Editing a minibinder against TraW

The target is the type-F conjugative transfer system protein TraW from Aquabacterium.

Target sequence: MAHLPLGQSNAVAHLAKLVLALSLASIASTGGAKTYSSDLGTLGPTYEIREPDLLEDITATLRKKEASGELARIQAEGRQRAIASIREPKPVQGLNRTMVARTRYWNPSISIEENIIDDKGRVVVPRGTVTNPLDHVQLKRSMLFFDARDPAQLAYAKQAIAKLGSGVTPILVGGAVYDLMDRWRVRLFFDQQGLLVKRFGIQQVPAWVYQEGKVMRIDEVIAPAAEKDGKS

Starting binder: MDPFEQLYSANSDLFEIFLGLGLNFDVSPEEAARRARRAMRRLLREEGRDSLSADEVLRIAFKAAFAELFGEDLDED

The predicted pose of the binder on its target:
């Protein structure tokens, strides 16, 4: 399942996978999660009901709660909580607002550790070959990491997006990504669990990550104070 | 182990960075290797060739890990 569908927008694919995973849990129940084992008939192996009177009792209880509207309310509340978590993921921890500009470089070159052979067993790329991925692919967009809860960073990101258009990939580390995406009508991403921040060694935001020549460049930059009108 | 799979596994931090630009954390080294092999076979077949150069193979290897992430349509425009 993790390998399908491939090649889609990662933000949409991540949201769809998160919703799918949460939907499986939400199908089990709202808030309380399913108290049943993995043997519930829709989520795993079909399990045998050996106690018909028990099943009738459970069904009657569910019908009574449906008639009172309690089951619908519980399900709606659980759905709303799942939606809220998607709309505003937990903020990435361990980041500060950029107070001192910092630039780092990272050379992505690697050494091929084993001969790469073709289907006929011939060596095409010998072991020990040093290669830089940036000689073979080009990263056409710059990533901008920012905390949308900070008005200065929000304004900075909005201006950067307006200036660069599709040349920037905006990635939130905090704030209500879904609401902001809807308001700005711009595709926005969220660094769930701070995986990209950790991988790039980002400590301050806003931060840019982009290709410079044949290396990756990481710029932690100072966002100017937000304008007084407060529009973002 | 397939040498492409070894490449992707030994350099997973690099490929997570490029996958992160496309935000596709679901591509495994095994799947990337399969993509690379399919792409090599397709190129040989389409061009009627017997072999590929090292540069062509390396380009395929890096593109296969990221699907169309770094191809002609990675931009949002």

All structures and binding outcomes here are computed predictions, not measurements.

1. Problem: Is Asp13→Glu/Leu23→Gly/Arg59→Met likely to make the binder stickier? Solution: Yes, likely stickier, and this mutant becomes the working design. The longer Glu13 forms a salt bridge with target Arg199, which Asp13 only packed against. Gly23 gives up target Phe189, while Met59 keeps target His136. The binder shifts, and its Gln6 gains a hydrogen bond to target Ile117's backbone. No edit can be credited alone.

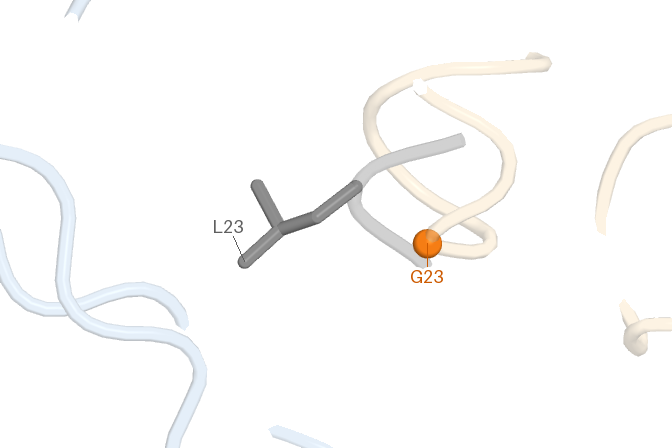
Leu23→Gly, old binder overlaid on the new pose, with the old side chain gray, the new orange, and no target residue (blue in other close-ups) near enough to draw. Each close-up shows one of several predicted models, with close polar atoms joined by dashes; the text goes by what most predictions agree on, which may be fewer bonds.

2. Problem: Is Glu13→Gly/Phe25→Tyr/Leu52→Phe a gain or a loss for binding? Solution: A large predicted loss. Gly13 cannot bridge to target Arg199. Position 25, in a loop, leaves target Thr169 and Phe189 and only brushes other residues, while Phe52 merely grazes target Val124. Two useful contacts seem to go unreplaced.

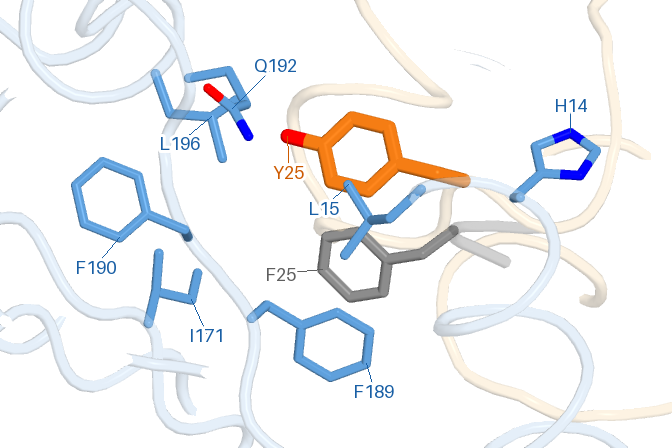
Phe25→Tyr with target His14, Leu15, Phe189 and Gln192.

3. Problem: Does Leu14→Ala/Phe18→Leu/Lys63→Glu improve the fit to the target? Solution: No, predicted binding worsens. In helix 2, position 14 trades target Arg199 for Ile110, and Leu18 keeps target Pro133 but loses Ile110. Glu63 settles against target Val137. Smaller side chains may underfill this greasy surface.

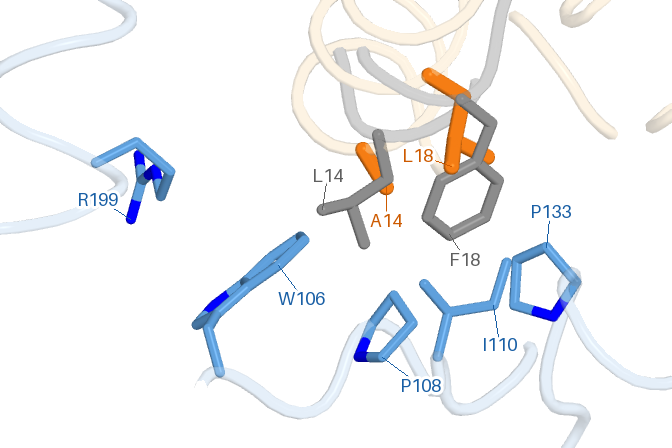
Phe18→Leu/Leu14→Ala with target Ile110, Pro133 and Arg199.

4. Problem: With Phe18→Gly/Asp50→Trp/Phe62→Leu, would the binder hold on more firmly? Solution: No, far less firmly in the prediction, which finds no reliable placement. Both phenylalanines covered target Ile110 and Pro133, whereas Asp50 only skimmed target Arg122. Removing both rings plausibly strips a shared hydrophobic anchor.

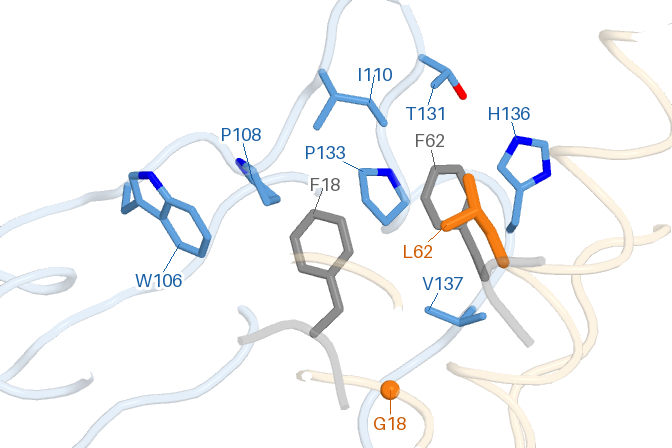
Phe62→Leu/Phe18→Gly overlaid on the earlier pose, with target Ile110, Thr131, Pro133 and His136.

5. Problem: Should Leu14→Pro/Leu21→Phe/Phe66→Met make the binder stickier? Solution: No, likely less sticky. Position 14 moves from target Arg199 to Ile110, and proline may strain its helix. Phe21 exchanges target Met143 and Phe200 for Leu196, while Met66 keeps target Val137 and Leu139 but loses Pro133.

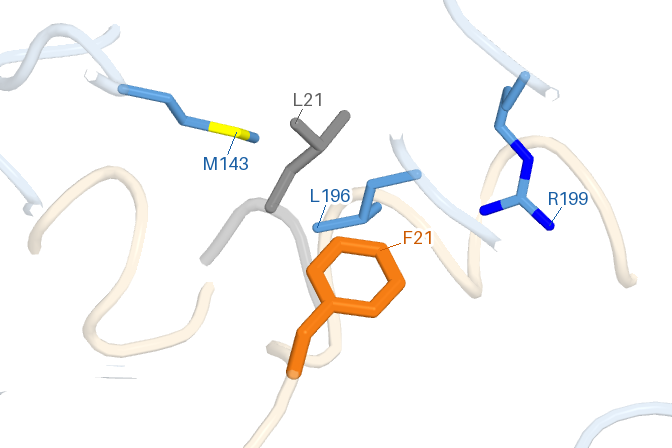
Leu21→Phe, old binder overlaid on the new pose, with target Met143, Leu196 and Arg199.

6. Problem: Would you call Phe25→Thr/Ala54→Phe/Phe62→Leu a gain or a loss? Solution: Seemingly a heavy loss, with no dependable complex predicted. The edits remove one ring from target Thr169 and Phe189 and another from the patch around target Pro133. They also add bulk in helix 4, where Ala54 sat against target Val125, possibly crowding it.

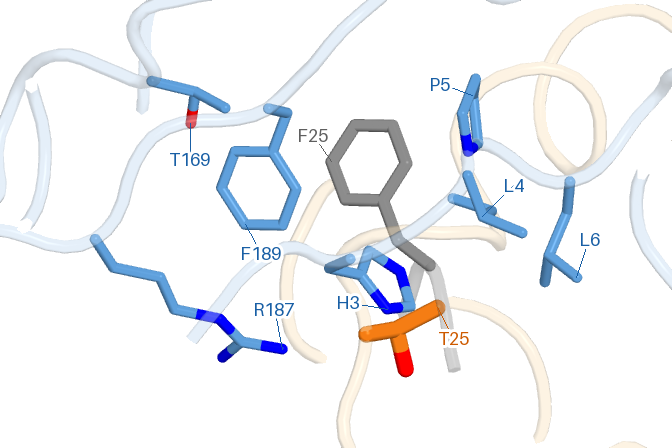
Phe25→Thr overlaid on the earlier pose, with target Thr169, Arg187 and Phe189.

7. Problem: Does Ala10→Gln/Gly20→Leu/Phe66→Ala improve complementarity? Solution: Yes, predicted binding improves, and this becomes the working design. Ala10 had no lasting contact, but Gln10 hydrogen-bonds to the backbone of target Glu113 and Glu114. Where Gly20 skimmed target Met143, Leu20 nestles against target Leu22, Met143 and Phe189, its backbone bonding to Thr169. These additions presumably outweigh Ala66 retaining only target Val137 as the binder shifts.

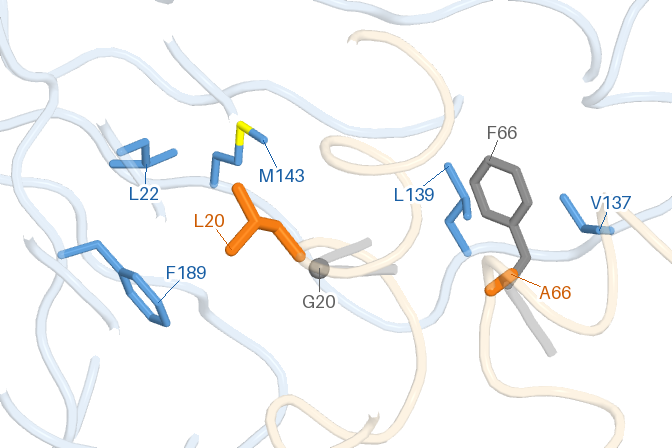
Gly20→Leu/Phe66→Ala, old binder overlaid on the new pose, with target Leu22, Val137, Met143 and Phe189.

8. Problem: Would Glu16→Lys/Ala54→Val/Phe62→Gln give a firmer hold? Solution: No, a much weaker one is predicted. Position 16 loses only a faint touch on target Val19, and Val54 still meets target Val125. Gln62 keeps target Pro133 and gains Val137, but drops Thr131 and His136. A polar amide probably replaces the ring poorly.

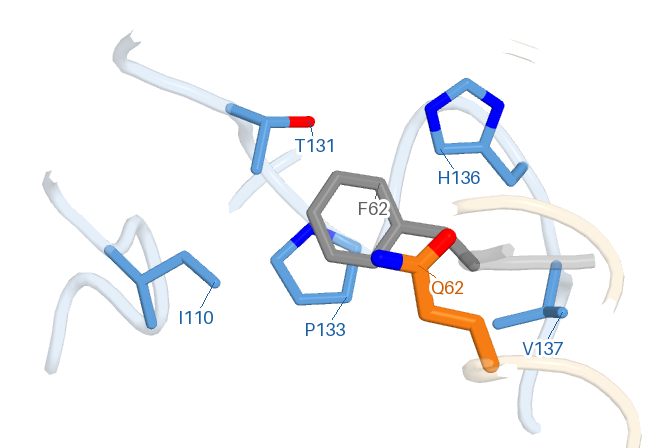
Phe62→Gln with target Thr131, Pro133, His136 and Val137.

9. Problem: Is Glu13→Asn/Phe62→Leu/Lys63→Arg likely to add stickiness? Solution: No, it likely reduces it. Neutral Asn13 turns the salt bridge with target Arg199 into a hydrogen bond, and Leu62 no longer reaches target Thr131. Arg63 preserves the bond to target His136's backbone and adds Val137, so the first two edits are likelier causes.

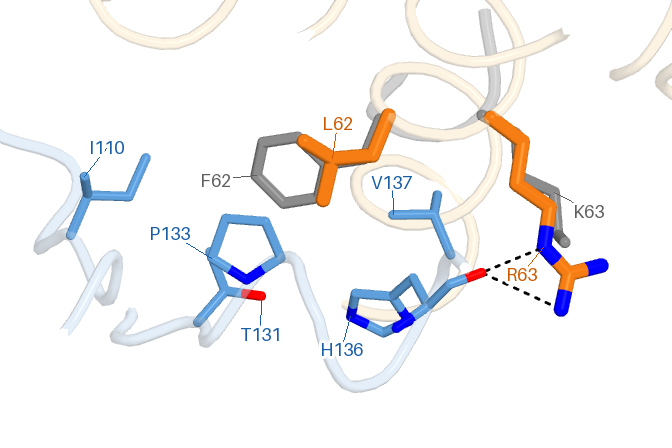
Phe62→Leu/Lys63→Arg with target Thr131, Pro133, His136 and Val137.

10. Problem: Is Pro3→Tyr/Ile17→Leu/Leu21→His, in your view, a gain or a loss? Solution: A large predicted loss. Tyr3 adds target Asp118 and Val124, and position 17 swaps target Leu196 for Trp106, Arg199 and Phe200. However, Leu21 lay along target Leu139, Arg141, Ser142 and Met143, with backbone bonds to Lys140 and Arg141. His21 keeps only Met143, which may outweigh the new contacts.

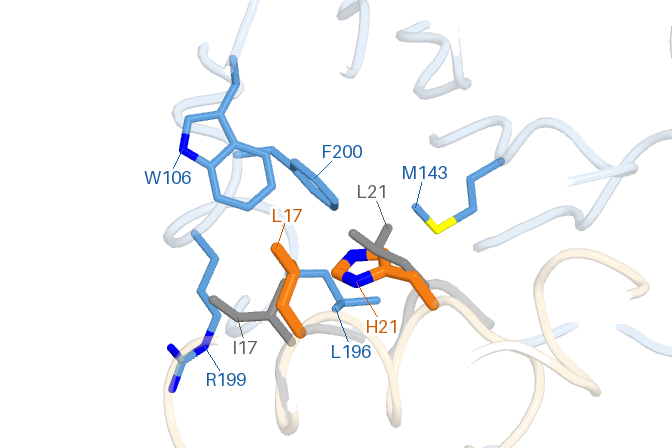
Leu21→His/Ile17→Leu, old binder overlaid on the new pose, with target Trp106, Met143, Leu196 and Arg199.

11. Problem: Does Gln6→Met/Leu7→Tyr/Ala54→Leu fit the target better? Solution: No, predicted binding is far worse, and no trustworthy arrangement emerges. Methionine cannot reproduce Gln6's side-chain hydrogen bond to target Ile117. Tyr7 and Leu54 add bulk where smaller residues met target Ile116 and Val125, and may not fit.

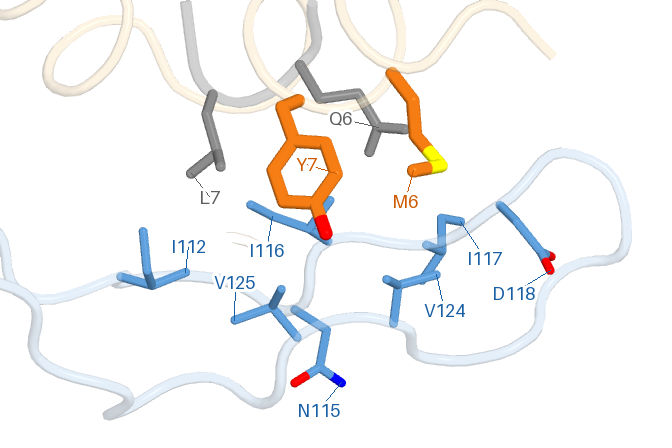
Gln6→Met/Leu7→Tyr with target Ile116, Ile117 and Val125.

12. Problem: Had the binder carried Leu20→Lys/Leu21→Gly/Asp50→Asn, would it grip more firmly? Solution: No, less firmly, by prediction. Lys20 leaves target Leu22, Met143 and Phe189 for Leu196, and Gly21 scarcely reaches target Met143 and Thr169. Asn50 loses the backbone bond to target Arg122. Charge and a missing side chain probably suit the leucines' largely hydrophobic site badly.

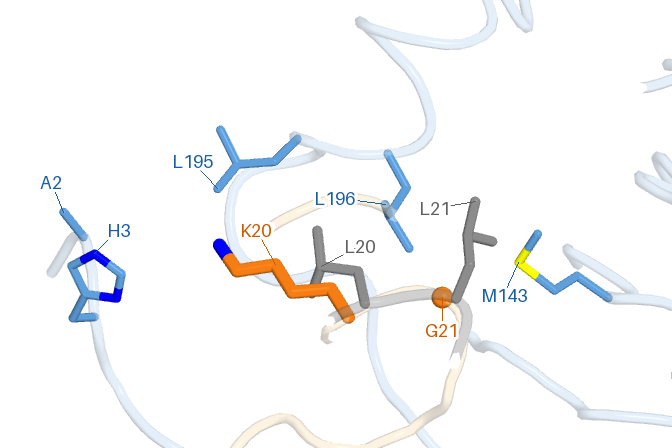
Leu21→Gly/Leu20→Lys, old binder overlaid on the new pose, with target Met143 and Leu196.

13. Problem: Is Pro3→Gln/Asp26→Leu/Phe62→Leu likely to be stickier? Solution: No, likely far less sticky, with no credible docking. Pro3 rested on target Ile116, and loop residue Asp26 made a salt bridge with target Arg187 that leucine cannot. Leu62 still docked in mutant 9, so it probably does not explain this alone.

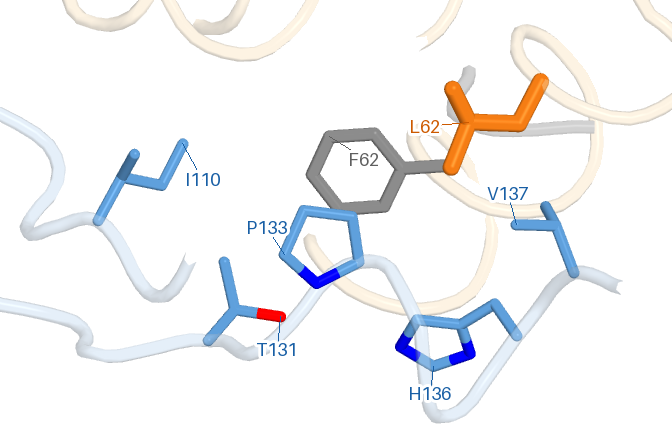
Phe62→Leu overlaid on the earlier pose, with target Thr131, Pro133 and His136.

14. Problem: Does Leu21→Val/Phe62→Ile/Glu68→Ala count as a gain or a loss? Solution: Seemingly a loss in predicted binding. Shorter Val21 keeps much of the packing, but its backbone bonds to target Thr169 instead of Lys140 and Arg141. Ile62 trades target Thr131 for Val137. In helix 5, Ala68 forfeits target Val137 and a bond to Gln138's backbone. Hydrophobicity alone appears insufficient.

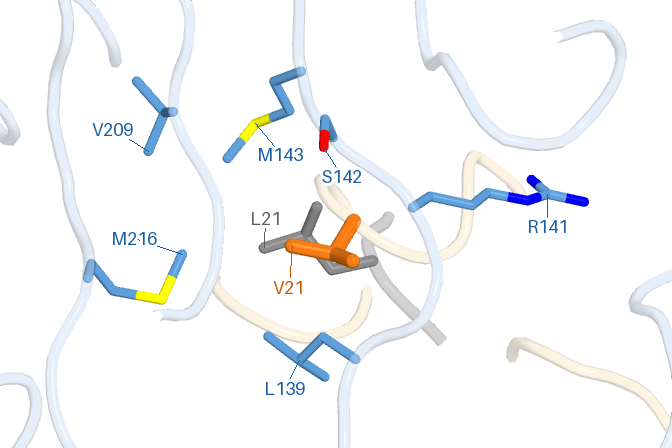
Leu21→Val with target Leu139, Arg141, Ser142 and Met143.

15. Problem: Does Phe25→Trp/Glu30→Arg/Glu68→Gln improve complementarity? Solution: No, predicted binding is about unchanged, so the working design stays. Trp25 keeps target Thr169, Arg187 and Phe189, though not Arg141. Position 30 has no lasting target contact either way. Gln68 preserves Glu68's contacts, suggesting that the charge there is dispensable.

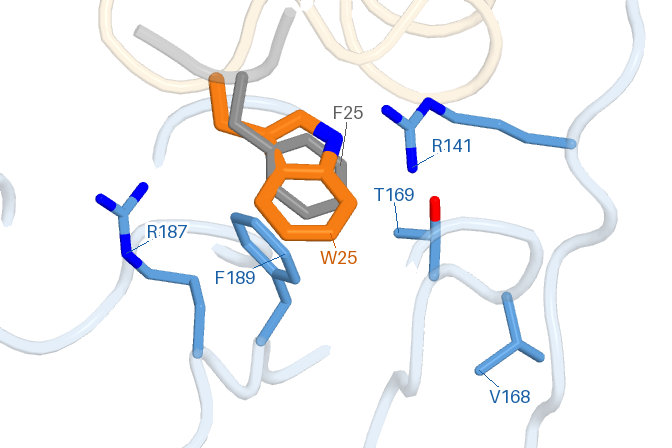
Phe25→Trp with target Arg141, Thr169, Arg187 and Phe189.

The best design is mutant 7, carrying Asp13→Glu/Leu23→Gly/Arg59→Met and Ala10→Gln/Gly20→Leu/Phe66→Ala. It is predicted to bind far better than the start, with a confidently modelled interface.

Final binder: MDPFEQLYSQNSELFEIFLLLGGNFDVSPEEAARRARRAMRRLLREEGRDSLSADEVLMIAFKAAAAELFGEDLDED

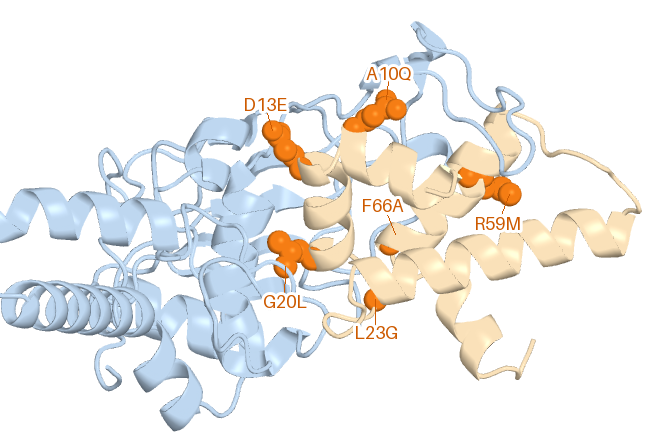
The final complex, target pale blue and binder pale orange, with side chains that differ from the start as orange spheres.

Because edits came in groups, single-position lessons are inferences. The predictions favor a hydrophobic center: binder Phe18 and Phe62 around target Pro133, Leu20 and Leu21 on target Met143, and Phe or Trp at 25 against target Phe189. Around it, they favor binder Gln6 and Gln10 bonding to target backbone, Glu13 and Asp26 pairing with target Arg199 and Arg187, and Glu or Gln at 68. They favor keeping binder Ala54 small beside target Val125, and avoiding mutants that replace Phe62 or Leu21, shrink Phe18, or remove either salt bridge.